# Side-chain replacements in a minibinder against a cyanobacterial oligoketide cyclase/lipid transport protein

The target is an oligoketide cyclase/lipid transport protein from Cyanobacteriota, with the sequence: MNEEDLLPTSLDGSELLEPEPTVEAADAVEITTEARERERCLTARIAIARPLEPIWQVLTNYEALPEFIPSLEASRRLAHPHGGVRVEQIGFQQLLRVNFRARVVLDLDEIYPEQIHFRMVEGDFRRFEGYWSLAPTTDPTAGEVTTLTYNLTVLPPRTMPVGLIAQRLRRDLTVNLLAIRQRVTGT

The starting design is a 65-residue minibinder: LEELEKIAYNLFIIVYWLVELYEKTGDPFIKKLARRVALLYKAVVKRVHELEAEEKKKGKKGKKQ

Here is the predicted structure of the unmutated complex.
């Protein structure tokens, strides 16, 4: 009998979820989610005890990201018609583990050294855009610290329940930010 | 079109919970089932995209200015 309580029984239960402005704190990662109809805006932050530059170098080495970002299967630079930065990314493997792939082609606007803005120009979502932000501070105890912020606004197609997508993205962002910190710091 | 979208939506939910169950149990049967349902989801989504493209073609060709 208990098994049946674990199965989804709602026809569109994920869409009946009220907005959940939750702060999900795993150790060092702070995540907030804002909801508007089928749109979700996720913001995640982590403090990294390093100056901006090594973090910038990790984030902008787009083709190496899959080496350490578990939710990212592929990240490949494409030609940009005006000399900008365009990257094709394939992800969402952690959610499905069975080759459930989502593809985005992103145009990125690098505002060195503090911001990378991205927007989807082609891919599997109706809207996928946001930014990375690096905010340096000096802590009396830890020295140079950079707050890394990731912001994503996503509108999935009607074939995907936004509530479940947002829930999985929050888990993935926690893992991804920790992975970035580890890549930068070696810990 | 709308009906196929609803079917895909529900297939996604089923795959999601099968993956969660696999993560709890490690049962290879559940993983195999999740994979099969995920393939059905992908096939339905592919058909949705084909119908959307057909509607756009018909709309553009039938539009009169």
């Amino acid at each position: 009998m208990n098994e049946e309580d674990l199965l989804p029984t709602s026809l569109d239960g994920s869409e009946l979820l009220e907005p959940e402005p939750t702060v999900e704190a795993a150790d060092a990662v702070e995540i907030t989610t804002e909801a508007r109809e089928r749109e979700r805006c996720l913001t995640a932050r982590i403090a990294i005890a390093r100056p901006l530059e090594p973090i910038w170098q990790v984030l902008t080495n787009y083709e190496a990201l899959p080496e350490f970002i578990p939710s990212l299967e592929a990240s490949r630079r494409l030609a940009h018609p005006h000399g900008g930065v365009r990257v094709e990314q394939i992800g969402f493997q952690q959610l499905l583990r069975v080759n459930f792939r989502a593809r985005v082609v992103l145009d990125l606007d690098e505002i060195y050294p503090e911001q990378i803005h991205f927007r989807m120009v082609e891919g599997d979502f109706r809207r996928f855009e946001g930014y990375w932000s690096l905010a340096p501070t000096t802590d009396p105890t830890a020295g140079e610290v950079t707050t890394l912020t990731y912001n994503l606004t996503v509108l999935p197609p009607r074939t995907m329940p936004v509530g479940l997508i947002a829930q999985r993205l929050r888990r993935d962002l926690t893992v991804n930010l920790l992975a970035i910190r580890q890549r930068v710091t070696g810990t | 079109l709308e009906e196929l979208e609803k079917i895909a939506y529900n297939l996604f939910i089923i795959v999601y919970w099968l993956v969660e169950l696999y993560e709890k149990t490690g049962d290879p049967f559940i993983k195999k089932l999740a994979r099969r349902v995920a393939l059905l989801y992908k096939a339905v989504v592919k058909r949705v995209h084909e119908l959307e493209a057909e509607e756009k073609k018909k709309g553009k060709k039938g539009k009169k200015q």

The site is largely hydrophobic and built mostly from loops. One target loop presents L95, L96 and F100, and another runs from R158 through T159 and M160 to P161, next to the helical residues L164 and I165. The binder lays two helices across this surface. All structures and binding outcomes described here are predictions from models of the complex, and none has been measured. Each variant makes one replacement in the running best, initially the starting design, and is compared with it.

## E23->D

E23, in the binder's first helix, has no steady contact with the target. With E23->D, predicted binding stays level. The aspartate likewise finds no lasting partner, and shortening an acid that lies outside the interface probably changes little. The starting design remains the running best.

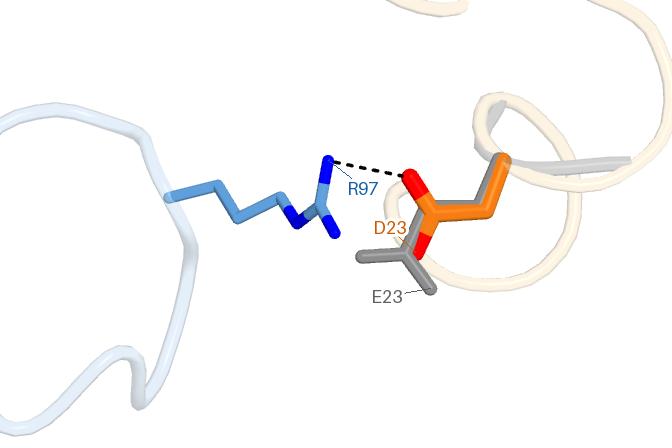
E23->D beside target R97, with the old side chain gray, the new one orange and the target's residues blue. In every panel, a dashed line is a polar contact in that particular model; the text counts only contacts that most of the models share.

## A8->S

A8, in the binder's first helix, rests against target T159. A8->S is predicted to give a poorer binder than the running best. The variant cannot be placed on the target with confidence, so the serine's contacts are unknown. A hydroxyl may be costly in a close nonpolar contact, and serine also favors helix less than alanine does. A8 is retained.

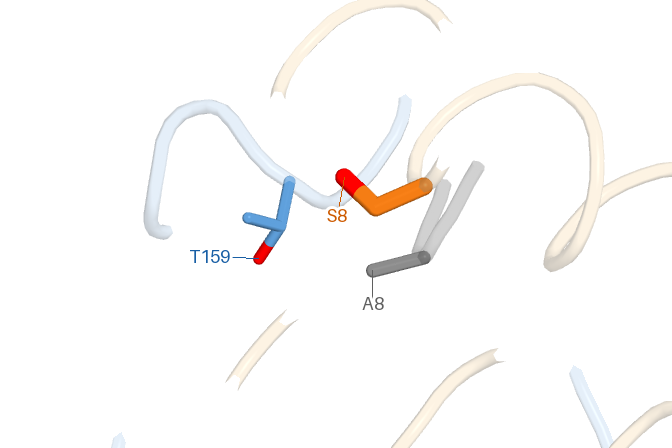
A8->S with target T159.

## K42->S

K42, in the binder's second helix, forms a hydrogen bond to the backbone of target N99. The models flag K42->S as probably tighter than the running best. Serine keeps a hydrogen bond to that backbone, while the pose shifts and binder Y22 gains contact with target L95. A shorter polar side chain may let the helices settle more favorably against this loop. K42->S is carried forward.

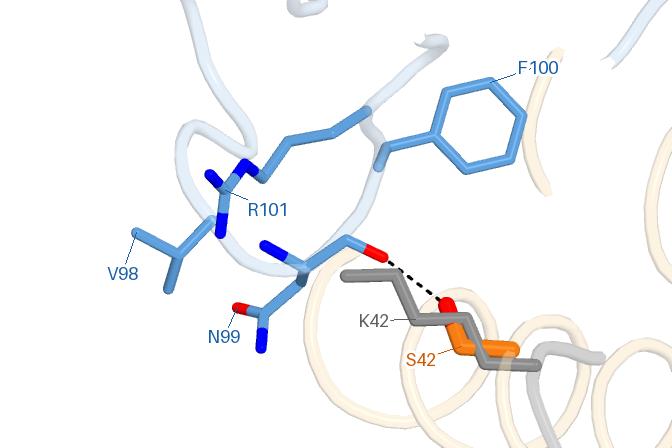
K42->S with target V98, N99, F100 and R101.

## K32->E

K32, also in the binder's second helix, makes no persistent contact with the target. The K32->E variant shows unchanged predicted binding. Glutamate is equally unengaged, which probably explains why even a reversal of charge is tolerated. The replacement is not kept.

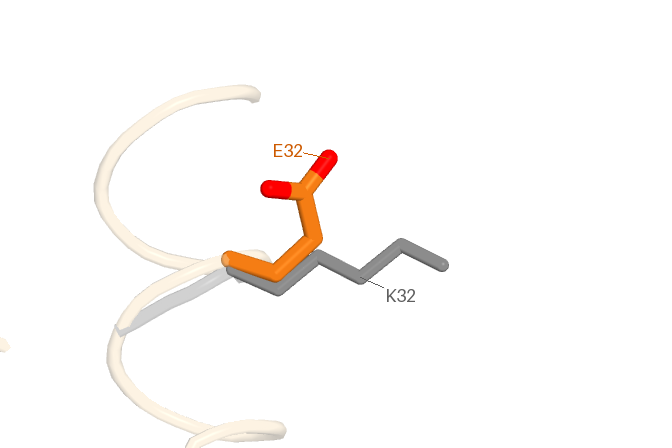
K32->E, with no target residue near enough to be drawn.

## Y16->N

Y16, in the binder's first helix, lies against target L164 and hydrogen-bonds to target Q167. Given Y16->N, predicted binding rises. Asparagine still touches L164 but lacks the bond to Q167, and in the shifted pose binder Y9 loses contact with target T159. These losses do not explain the improvement, although removing a bulky ring may allow a better overall fit. Y16->N joins the running best.

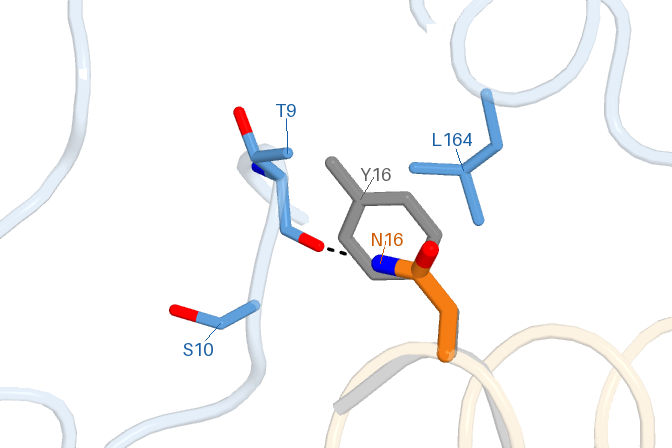
Y16->N with target T9, S10 and L164.

## E54->K

E54 lies far along the binder's second helix and has no regular partner on the target. E54->K is predicted to be on par with the running best. Lysine does not engage the target either, so the charge here appears to matter little. E54 stays.

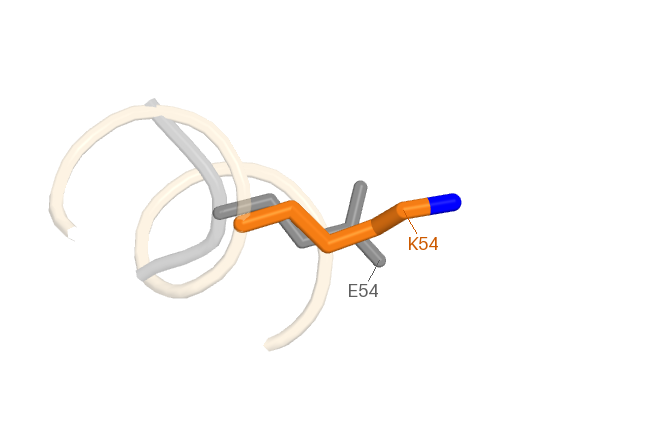
E54->K, with no target residue within drawing range.

## R35->K

R35, in the binder's second helix, hydrogen-bonds to the backbone of target L95 and leans on target L96. In the models, R35->K is probably indistinguishable from the running best. Lysine loses the hydrogen bond but preserves the contact with L96. Both residues have a long aliphatic stem suited to lying beside a leucine, and the bond seems to add little. R35 is retained.

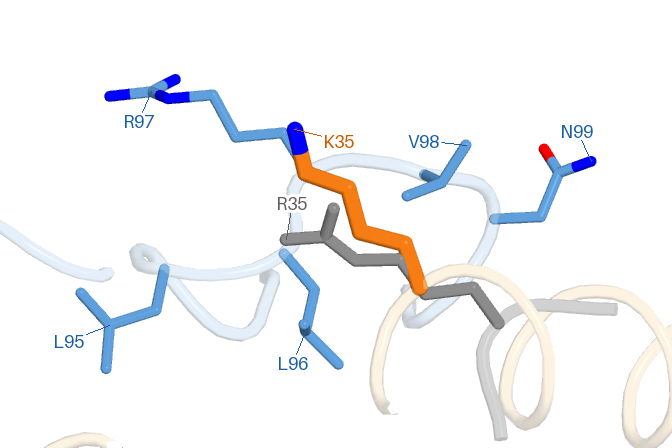
R35->K with target L95, L96, R97, V98 and N99.

## F12->W

F12, in the binder's first helix, sits among target F100, M160, P161, L164 and I165. The F12->W variant shows greatly reduced predicted binding. The models yield no reliable placement for it, so no new contacts can be described. The likely cause is that the fused rings of tryptophan are too large for a hollow that accommodates phenylalanine. F12 is kept.

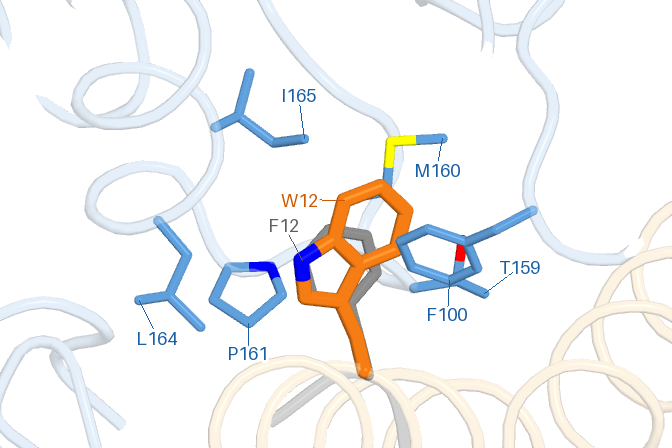
F12->W with target F100, T159, M160, P161, L164 and I165.

## L39->Q

L39, in the binder's second helix, touches target N99. With L39->Q, computed binding holds steady. Glutamine makes the same contact, suggesting that a side chain next to this polar target residue need not be hydrophobic. The running best keeps L39.

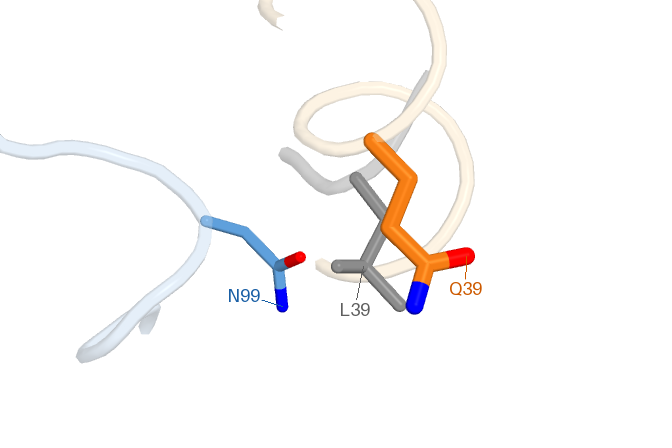
L39->Q with target N99.

## Y9->R

Y9, in the binder's first helix, now lies against target M160 and P161. Y9->R is predicted to make a better binder than the running best. Arginine extends along the target loop from R158 to P161 and hydrogen-bonds to the backbone of R158. The pose shifts, so that binder Y41 gains a hydrogen bond to the backbone of target T159, while binder S42 loses its bond to target N99.

The new arginine also brings its positive charge close to that of target R158. The wider contact and the new backbone bonds appear to outweigh any repulsion. Y9->R is carried forward.

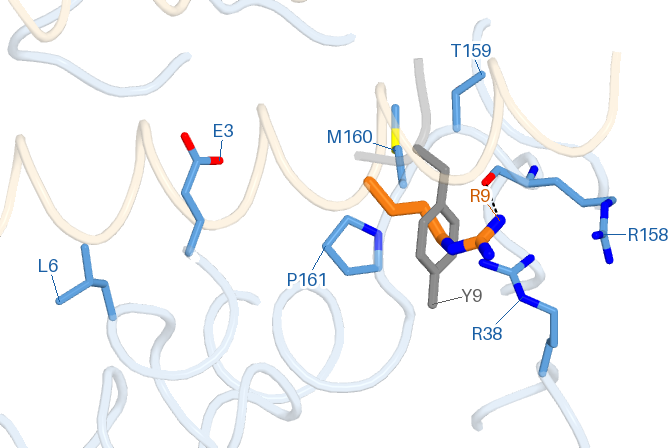
Y9->R with target E3, L6, R38, R158, T159, M160 and P161.

## V48->L

V48, in the binder's second helix, meets target T159. The models mark V48->L as probably looser than the running best. Although larger, leucine only grazes T159, while binder Y41 gains packing and a hydrogen bond with that threonine. The compact, branched shape of valine may fit better here, but the mixed changes in contact leave the cause uncertain. V48 stays.

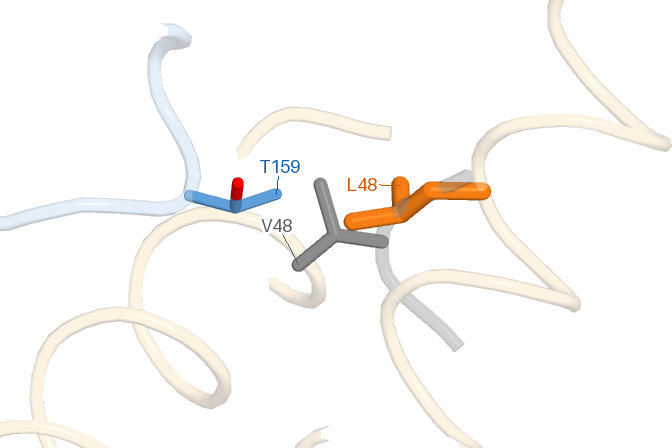
V48->L with target T159.

## F12->I

Binder F12 still bridges target F100, M160 and P161 in the loops and L164 and I165 in the helix. The F12->I variant shows reduced predicted binding. Isoleucine keeps the loop contacts but no longer reaches the helix. The pose shifts, binder V15 parts from target F100, and binder Y41 loses its bond to the backbone of target T159.

Taken with the tryptophan result, this suggests that hydrophobicity alone is insufficient and that the side chain must match the hollow in size and shape. F12 is again retained.

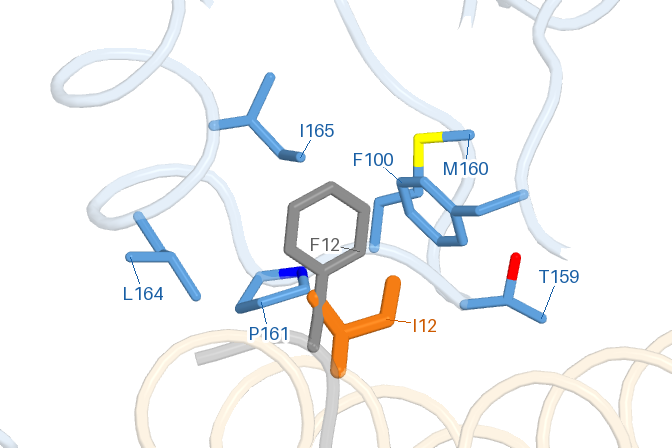
F12->I with target F100, T159, M160, P161, L164 and I165.

## K31->V

K31, in the binder's second helix, lies alongside target L95. Given K31->V, predicted binding remains about the same. The shorter valine scarcely reaches L95, so this contact probably contributes little. The replacement is not adopted.

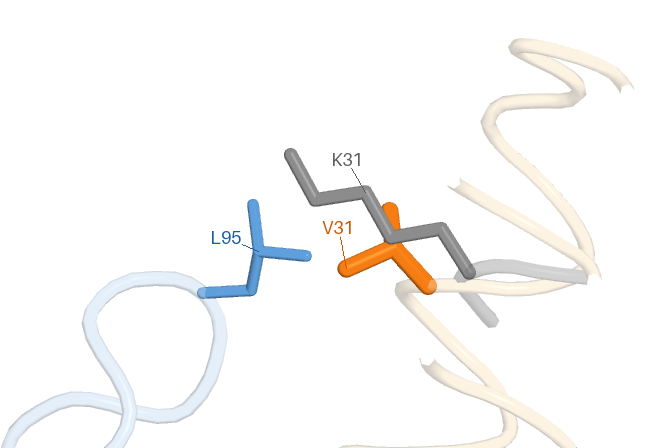
K31->V with target L95.

## F12->Y

The ring of binder F12 occupies the hollow lined by target F100, M160, P161, L164 and I165. F12->Y is expected to bind about as well as the running best. Tyrosine preserves all of these contacts, including those with the helix that isoleucine misses. A single six-membered ring thus seems to be the shape that fits, with the added hydroxyl tolerated but bringing no evident gain. F12 remains.

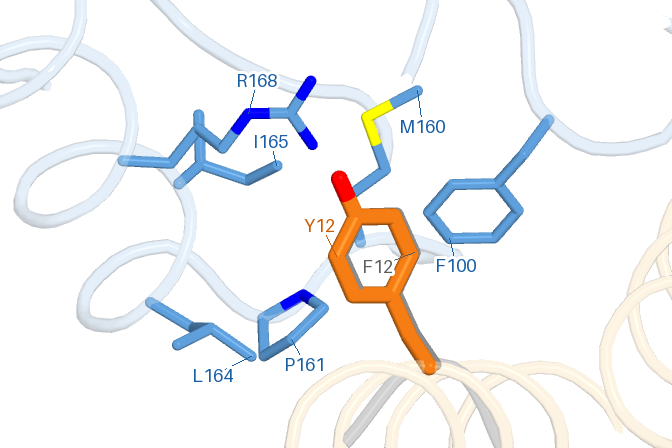
F12->Y with target F100, M160, P161, L164, I165 and R168.

## V15->Y

V15, in the binder's first helix, is in contact with target F100. The models flag V15->Y as probably weaker-binding than the running best. Tyrosine meets target L95 and L96 instead, and the pose shifts. Binder V19 loses target Q93 and L96, and binder A38 loses target N99. The large ring probably makes its own contacts by displacing its neighbors from the loop. V15 is kept.

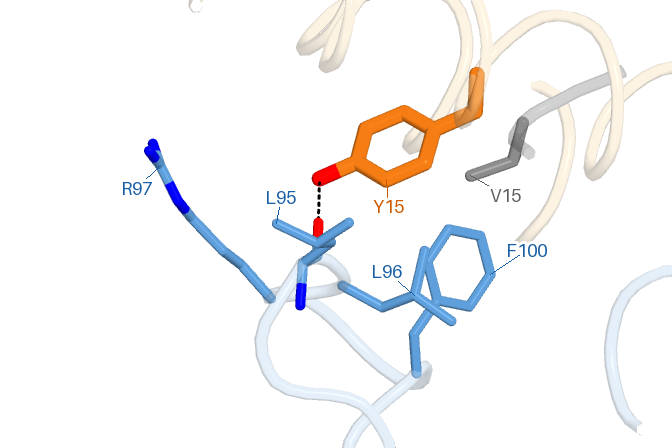
V15->Y with target L95, L96, R97 and F100.

## The final design

The best design overall combines K42->S, Y16->N and Y9->R: LEELEKIARNLFIIVNWLVELYEKTGDPFIKKLARRVALLYSAVVKRVHELEAEEKKKGKKGKKQ

It is predicted to bind far better than the starting design, and its interface is modeled with confidence. Each of these replacements shifts the pose, so its benefit may come partly from contacts elsewhere.

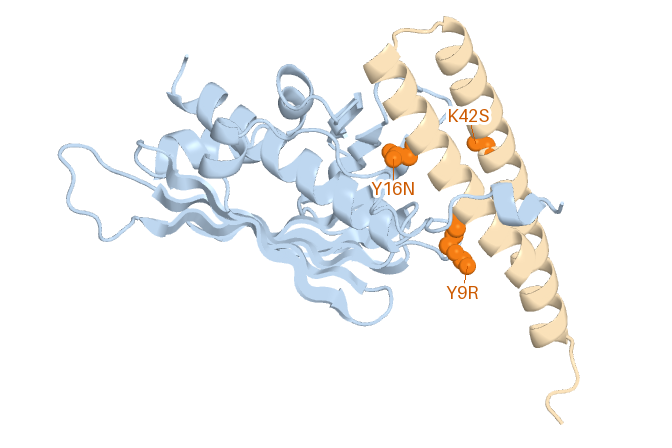
The whole final complex, with the target pale blue, the binder pale orange and the side chains that differ from the start as orange spheres.

## What the target wants from a binder

The predictions favor phenylalanine or tyrosine at binder position 12, spanning the hollow between target F100, M160, P161, L164 and I165. They disfavor the smaller isoleucine and, much more strongly, the larger tryptophan. Around this anchor they prefer compact nonpolar side chains: A8 and V48 against target T159, and V15 against target F100. Serine at 8, leucine at 48 and tyrosine at 15 all lower predicted binding and are best avoided.

Polar side chains are favored at other interface positions. Arginine at binder position 9 follows the target's R158 to P161 loop and bonds to its backbone, while the smaller N16 and S42 are preferred to the original tyrosine and lysine. The final model also pairs binder E5 with target R158 in a salt bridge, bonds binder Y41 to the backbone of target T159, and sets binder V19 and Y22 against target L95, though no variant tests these binder positions.

Binder positions 31, 35 and 39 touch the target but tolerate the replacements tried. Positions 23, 32 and 54 have no steady contact, and changing length or charge there offers no predicted benefit.